# Side-chain changes in a minibinder against a bacterial putative sulfate transporter

The target is a putative sulfate transporter from bacteria.

Target sequence: MGYVEALGSYHDISRHPEAKCIDGLVLFRWDAPLFFANAELFRRRVLRAVSHAPTPVRWVVVAAEPITDVDMTAAGVLDELDAALHAAGMDLCFAEMKGPVKDRLKRYGLFNRLGVENFFPTIEQAVEHYLSLNRMDGPA

Starting binder sequence: SYLERLYYQYFETMKNSEEEREEFKEEFLQYFKKELKKAKSKKGRKRILRMREEFLRLFNEFFQ

The two are predicted to dock like this:
């Protein structure tokens, strides 16, 4: 079953029913800028969502539409988080990230490190891609 | 300024929860305490203290 976490406001998972019952998928929402003041909290909340998930996690999808900005320090934390998740057998992906925020990640040199293939236009497309990988790889 | 705008956007997310405000304030003050312990120069410490003072001013203005 999917898991949704958000900072600063309750986020009703029913708005993303496509993620609701998908084993191994955590949908994580951040309704704030991502900057030095909250980057470590972001990391901790992602890792908490992973640890609280009802099944072993394979993908963490950040619902990034409400992320209004990212600074250099937060970009570094994202890079470290990406590496930590990958070492644990998980992928970090982003859905609905706004163009200006992507541009900042590109300027910091992080966009390519996170992997262009891990950025999706919609949450639905991220979920569909996750499910397609399970079909192509057989039973996981 | 740009940083002030980032703070205000973030403060807005907790405007309806005094508990979240105080939890964040306490956690972020610990961040400054850690940064002061790591600082190896007087200039670096002064910068960190200035940032802490600016944060507290903005936080108190927004929520008071």
């Amino acid at each position: 079953m999917g898991y949704v976490e958000a900072l600063g406001s309750y986020h009703d998972i029913s708005r993303h029913p496509e993620a609701k019952c998908i084993d191994g998928l955590v949908l994580f929402r951040w309704d704030a800028p991502l900057f030095f003041a909250n980057a470590e909290l972001f990391r901790r909340r992602v890792l908490r969502a992973v640890s609280h998930a009802p099944t072993p996690v394979r993908w963490v999808v950040v619902a990034a539409e409400p992320i209004t900005d990212v600074d250099m320090t937060a970009a570094g934390v994202l890079d470290e988080l990406d590496a930590a998740l990958h070492a644990a057998g998980m992928d970090l992906c982003f859905a609905e990230m706004k163009g200006p925020v992507k541009d900042r990640l590109k300027r910091y040199g992080l966009f390519n490190r996170l992997g262009v293939e891990n950025f999706f236009p919609t949450i639905e497309q991220a979920v569909e891609h996750y499910l397609s990988l399970n079909r192509m790889d057989g039973p996981a | 300024s740009y940083l002030e705008r980032l703070y205000y956007q973030y403060f807005e997310t907790m405007k309806n929860s005094e508990e979240e405000r105080e939890e964040f304030k306490e956690e972020f003050l610990q961040y400054f305490k850690k940064e002061l312990k790591k600082a190896k120069s007087k200039k670096g410490r002064k910068r960190i203290l200035r940032m802490r003072e600016e944060f507290l001013r903005l936080f108190n203005e927004f929520f008071q």

All structures and effects on binding are computed rather than measured, and may be mistaken.

## Leu6Asp, Glu27Leu and Phe28Thr

For the Leu6Asp, Glu27Leu and Phe28Thr variant, predicted binding stays about level with the starting design, which remains the template. Asp6 keeps the leucine's contacts with target Pro33 and Phe35 but lies near the similarly charged Asp69, to which binder Tyr2 no longer hydrogen-bonds. Leu27 gives up a salt bridge to target Arg44 and finds no stable partner. Thr28 only grazes target Ala37 and leaves Phe36, which binder Phe32 now meets.

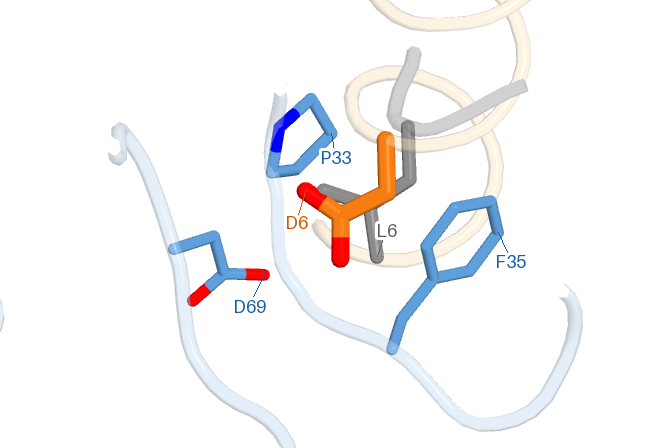
Leu6Asp, with the old side chain in gray, the new one in orange, and target Pro33, Phe35 and Asp69 in blue. Throughout, dashed lines are the polar contacts of just the one model drawn; a bond that most other predictions lack is treated as absent in the text.

## Leu6Asn, Gln9Ala and Phe62Tyr

With Leu6Asn, Gln9Ala and Phe62Tyr, the modelled interaction is severely undermined, and the template is kept. The variant cannot be placed reliably on the target. In the template, Leu6 rests against target Pro33 and Phe35, Gln9 touches target Pro33 and hydrogen-bonds to Thr68, and binder Phe62 makes no lasting contact. The two interface changes are thus the likelier causes, though neither is isolated.

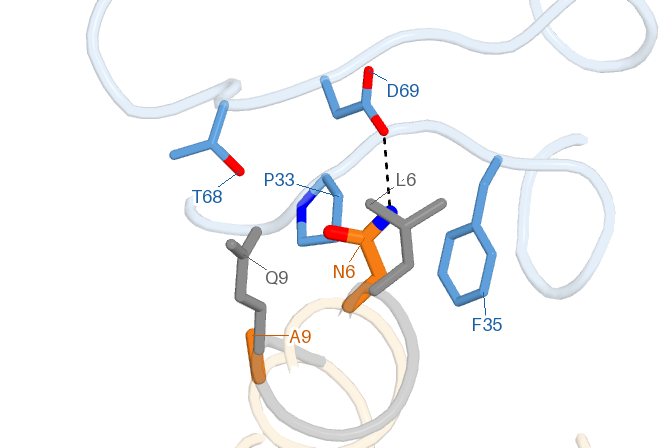
Leu6Asn and Gln9Ala beside target Pro33, Phe35, Thr68 and Asp69.

## Tyr2Lys, Phe24Val and Tyr31Asn

The Tyr2Lys, Phe24Val and Tyr31Asn variant shows reduced predicted binding and is set aside. It removes aromatic side chains that meet target Asp69, Ala37 and Phe36, respectively. Lost packing is a plausible explanation, but the variant's position on the target is too uncertain to confirm it.

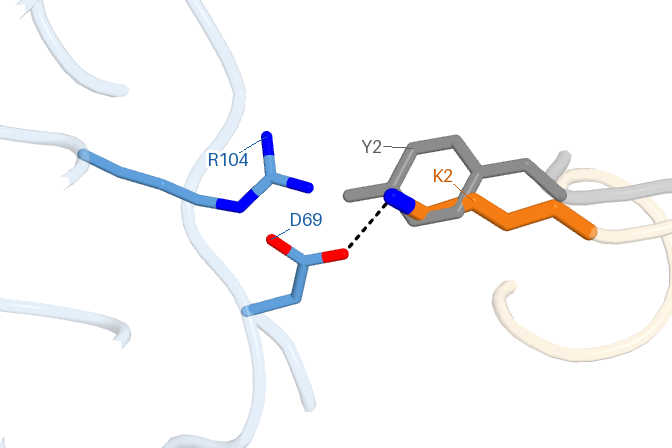
Tyr2Lys with target Asp69 and Arg104.

## Tyr2Arg and Glu27Leu

For the Tyr2Arg and Glu27Leu variant, binding is predicted to improve greatly, and it becomes the template. Arg2 replaces the tyrosine's hydrogen bond to target Asp69 with a salt bridge, despite the nearby positive charge of target Arg104. Leu27 trades a salt bridge with target Arg44 for packing against Leu41 and Arg44, whose aliphatic stem can suit a nonpolar partner. The contributions cannot be separated. Leu27 made no stable contact alongside Leu6Asp and Phe28Thr, so its fit appears to depend on context.

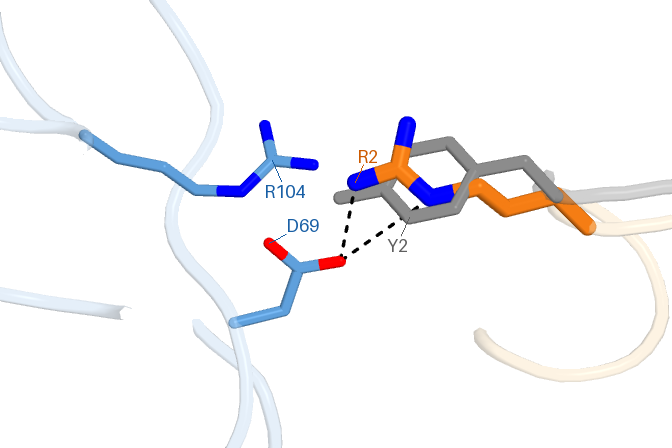
Tyr2Arg with target Asp69 and Arg104.

## Tyr10Gln

Due to Tyr10Gln, the modelled interaction is reinforced, and the change is carried forward. The tyrosine lies against target Trp30, Ala32, Phe35 and Asn38. Glutamine keeps only the Phe35 and Asn38 contacts but adds a hydrogen bond to Asn38. Binder Tyr7 also reaches target Ala37, and binder Phe24 reaches target Leu41, suggesting that removing the bulky ring lets neighbouring residues settle closer.

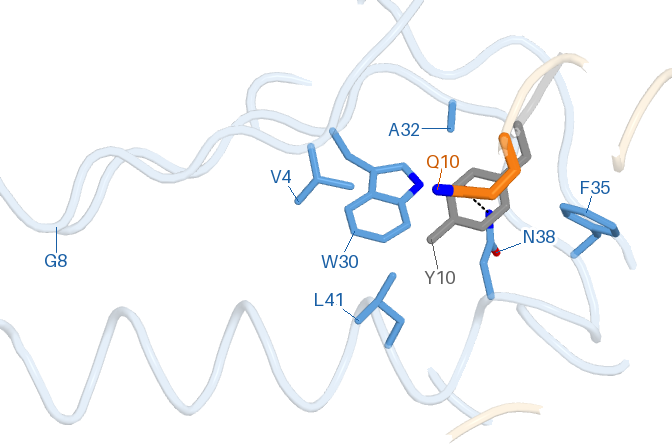
Tyr10Gln among target residues including Trp30, Ala32, Phe35 and Asn38.

## Leu6Pro, Glu26Trp and Leu27Tyr

The Leu6Pro, Glu26Trp and Leu27Tyr variant shows sharply reduced predicted binding and is dropped. Tyr27 adds contact with target Glu40 and a hydrogen bond to Arg44, while Trp26 loses the glutamate's marginal contact with that arginine. Pro6 leaves target Pro33, binder Arg2 loses its salt bridge to target Asp69, and binder Leu3 parts from target Phe35. Proline lacks the backbone amide hydrogen that helices rely on, so it may distort the first helix, although the other changes could contribute.

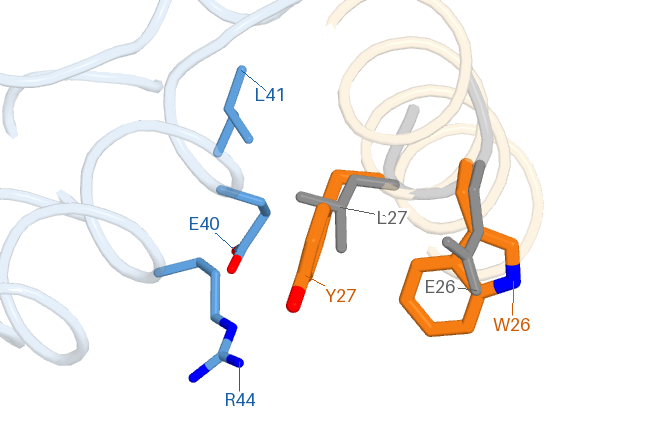
Leu27Tyr and Glu26Trp near target Glu40, Leu41 and Arg44.

## Gln10Met, Thr13Val and Phe28Val

For the Gln10Met, Thr13Val and Phe28Val variant, computed binding improves, and all three changes enter the template. Met10 forgoes the hydrogen bond to target Asn38 but extends its packing to target Leu7 and Trp30. Val13 keeps the threonine's contact with target Asp31 and adds Leu7. Val28 retains target Ala37 and releases Phe36, which binder Phe32 takes up. Broader nonpolar coverage may explain the joint gain, despite a lost salt bridge between binder Glu23 and target Arg48.

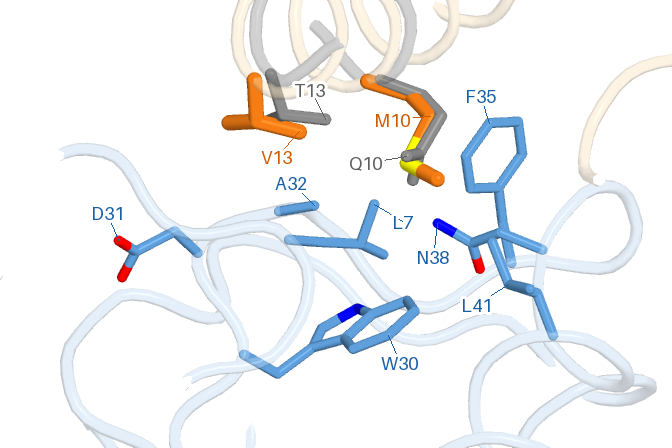
Gln10Met and Thr13Val with target residues including Leu7, Trp30, Asp31, Phe35 and Asn38.

## Leu6Asp and Glu20Asp

With Leu6Asp and Glu20Asp, the predicted interaction is essentially undisturbed, and the template stands. Asp6 still meets target Pro33 and Phe35 but no longer Asp69. Asp20 touches target Gly8 and forms a salt bridge with Arg45, which the glutamate only brushed. The effects may be small or may offset each other.

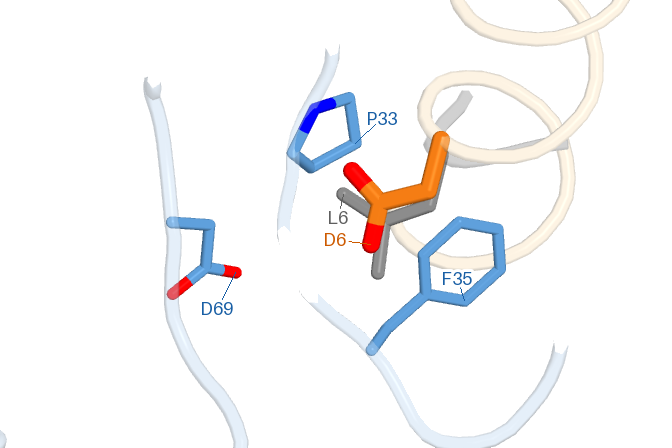
Leu6Asp beside target Pro33, Phe35 and Asp69.

## Val13Ala, Glu23Lys and Met51Gly

The Val13Ala, Glu23Lys and Met51Gly variant shows weaker computed binding and is not retained. Ala13 scarcely reaches target Leu7 and Asp31, and Gly51 loses the methionine's contact with target Phe36. Lys23 replaces salt bridges to target Arg44 and Arg45 with a positive charge near Arg45 and Arg48. Both lost packing and repulsion could contribute.

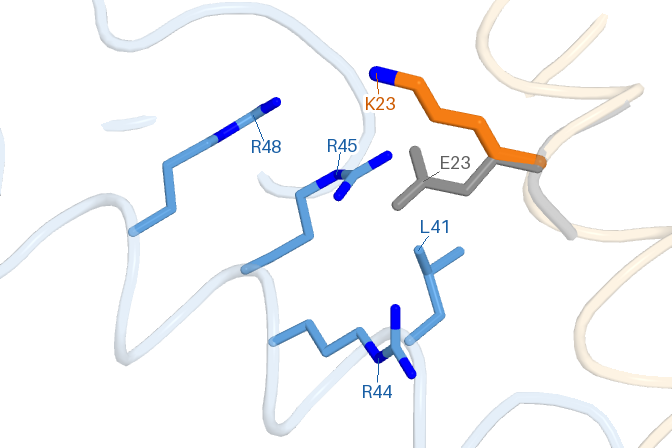
Glu23Lys with target Leu41, Arg44, Arg45 and Arg48.

## Leu6Lys, Met10Gln and Met14Gln

For the Leu6Lys, Met10Gln and Met14Gln variant, binding is expected to persist largely unchanged, so the template is kept. Lys6 preserves the leucine's contacts and adds a salt bridge to target Asp69. Gln10 exchanges the methionine's packing for a hydrogen bond to target Asn38, while binder Gln9 loses its bond to target Thr68. Binder position 14 only skims target Leu41 with either side chain. Gains and losses may balance.

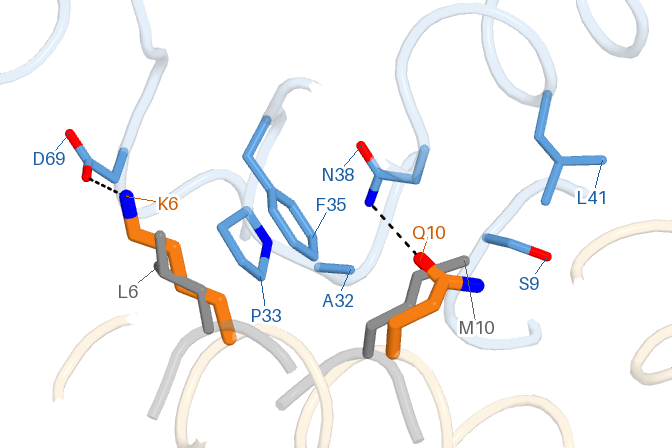
Met10Gln and Leu6Lys with target residues including Pro33, Phe35, Asn38 and Asp69.

## Arg2Lys, Glu23Leu and Leu27Phe

Due to Arg2Lys, Glu23Leu and Leu27Phe together, the modelled interaction is undermined, and none is adopted. Lys2 and Phe27 keep their predecessors' partners. Leu23 still touches target Leu41 but cannot form salt bridges with Arg44 and Arg45. That loss is a plausible cause, although binder Leu6, Met10 and Met51 also lose contact with target Asp69, Phe35 and Phe36, respectively.

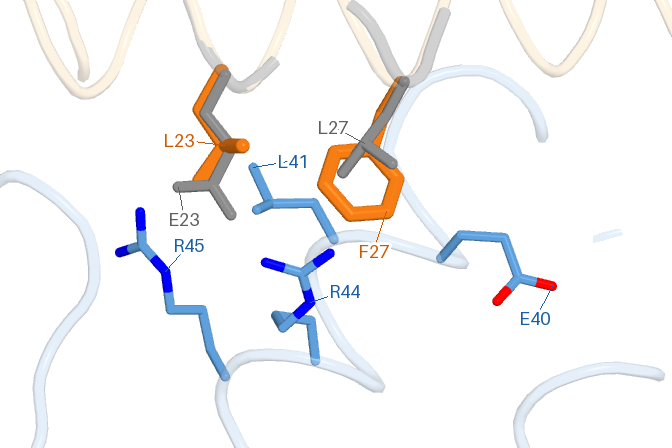
Leu27Phe and Glu23Leu beside target Glu40, Leu41, Arg44 and Arg45.

## Gln9Arg

The Gln9Arg variant shows about the same predicted binding, and the template keeps glutamine. Arginine maintains contact with target Pro33 but lacks the hydrogen bond to Thr68, and binder Val13 parts from target Asp31. The hydrogen bond therefore appears dispensable here.

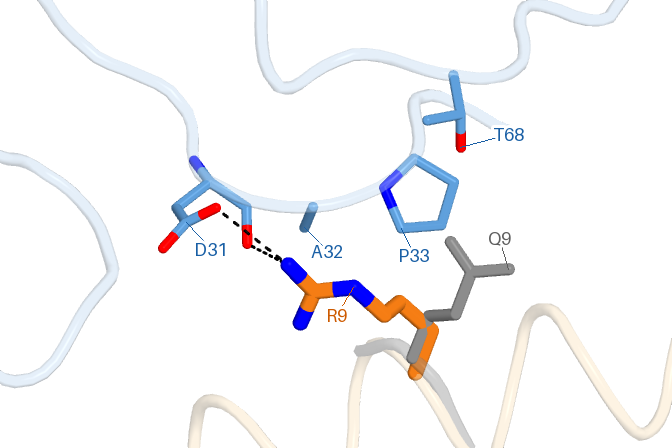
Gln9Arg with target Asp31, Ala32, Pro33 and Thr68.

## Met10Val

For the Met10Val variant, computed binding holds roughly steady, and methionine stays. Valine keeps target Phe35 and gains Pro33, but gives up target Leu7, Trp30 and Asn38. The methionine's longer reach thus seems unnecessary.

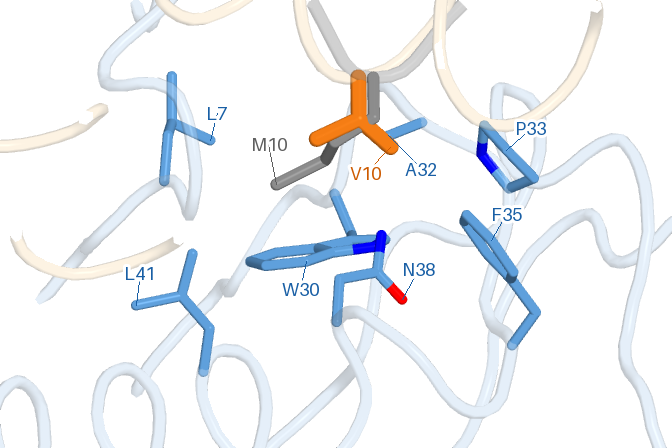
Met10Val among target residues including Leu7, Trp30, Pro33, Phe35 and Asn38.

## Val28Tyr

Due to Val28Tyr, the predicted interaction is weakened, and valine is retained. Tyrosine keeps target Ala37 and adds Phe36, but binder Phe32 loses its contact with Phe36 and binder Leu6 leaves target Asp69. New polar contacts from binder Glu20, Glu23 and Glu26 do not make up the difference. The large ring may displace a more favorable packing arrangement.

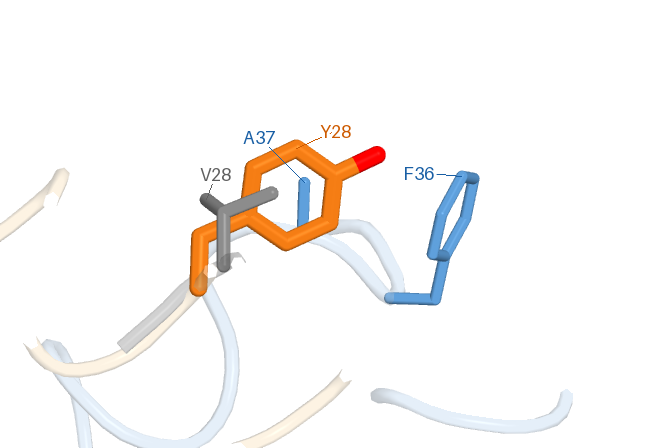
Val28Tyr beside target Phe36 and Ala37.

## Glu20Asp

The Glu20Asp variant shows essentially unchanged modelled binding and is not carried forward. Glutamate makes only glancing contact with target Leu7 and Arg45, whereas aspartate forms a salt bridge with Arg45. This may add little because binder Glu23 already pairs with that arginine.

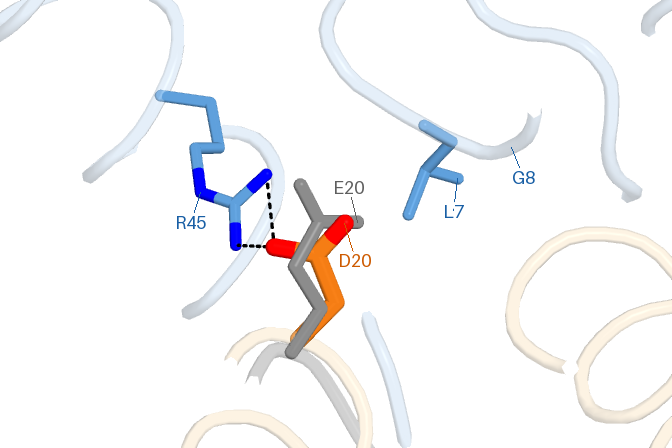
Glu20Asp with target Leu7, Gly8 and Arg45.

## Arg2Lys, Val13Glu and Glu23Met

For the Arg2Lys, Val13Glu and Glu23Met variant, binding is predicted to deteriorate greatly, and the template stands. Lys2 preserves the salt bridge to target Asp69. Glu13 still touches target Leu7 but brings a negative charge close to target Asp31. Met23 keeps target Leu41 and loses the salt bridges to Arg44 and Arg45. Repulsion and lost charge pairing may compound each other.

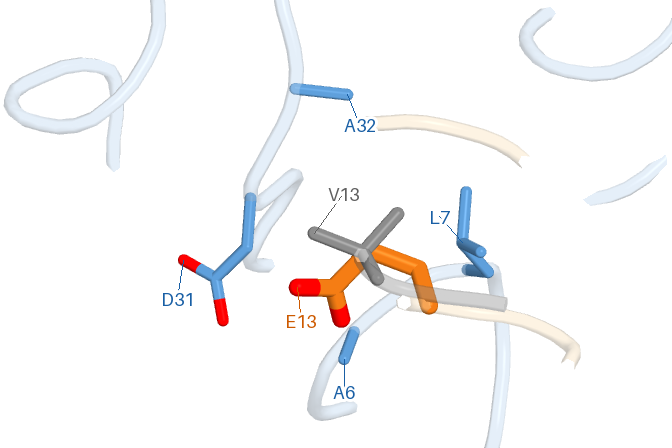
Val13Glu near target Ala6, Leu7, Asp31 and Ala32.

## Leu27Ala

Due to Leu27Ala, the modelled interaction is severely undermined, and leucine is kept. Leucine lies against target Glu40, Leu41 and Arg44, while alanine hardly reaches Leu41 and Arg44. A new salt bridge from binder Glu23 to target Arg48 does not compensate. Since this change is made alone, it suggests that filling this site on the target helix matters greatly.

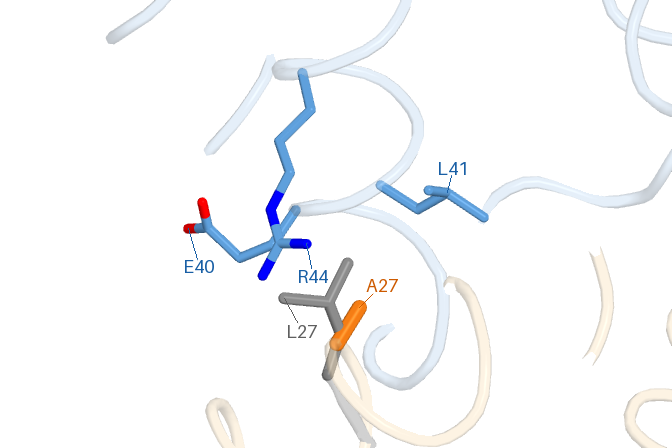
Leu27Ala with target Glu40, Leu41 and Arg44.

## Tyr2Arg, Tyr10Met, Thr13Val, Glu27Leu and Phe28Val combined

The best design carries these five changes. Its predicted binding is far better than that of the starting design, and its interface is modelled with confidence.

Final binder sequence: SRLERLYYQMFEVMKNSEEEREEFKELVLQYFKKELKKAKSKKGRKRILRMREEFLRLFNEFFQ

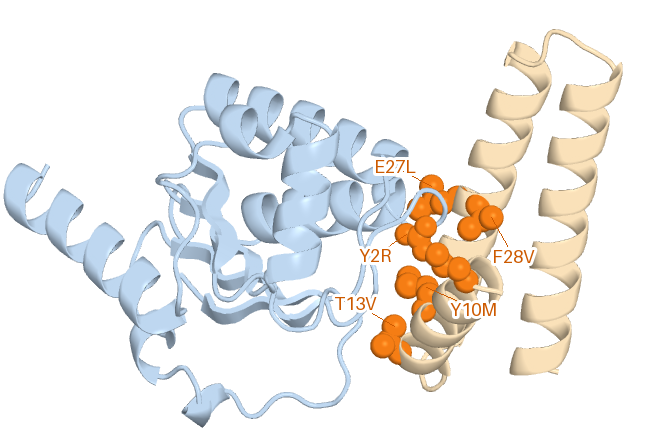
The whole final complex, with the target in pale blue, the binder in pale orange, and side chains that differ from the start as orange spheres.

The predictions favor a binder that covers the target loop from Pro33 to Asn38 with largely nonpolar side chains. Binder Leu3, Leu6, Tyr7 and Met10 meet target Phe35, binder Leu3, Tyr31, Phe32 and Met51 meet target Phe36, and binder Phe24 and Val28 meet target Ala37. The clearest preferences, from single changes, are leucine over alanine at binder position 27, valine over tyrosine at 28, and a side chain smaller than tyrosine at 10, where glutamine, methionine and valine all serve.

Combined changes suggest a positive residue at binder position 2 for target Asp69, glutamate at 23 for target Arg44 and Arg45, and valine at 13 for target Leu7 and Asp31. Binder position 9 accepts arginine, 20 accepts aspartate, and 6 accepts either charge in the combinations tried.

The predictions argue against shrinking binder Leu27 to alanine or placing tyrosine at 28. With less certainty, because the changes come in groups, they also disfavor proline in the first helix, an acid at 13, loss of the acid at 23, and removal of the aromatic rings at 24 and 31.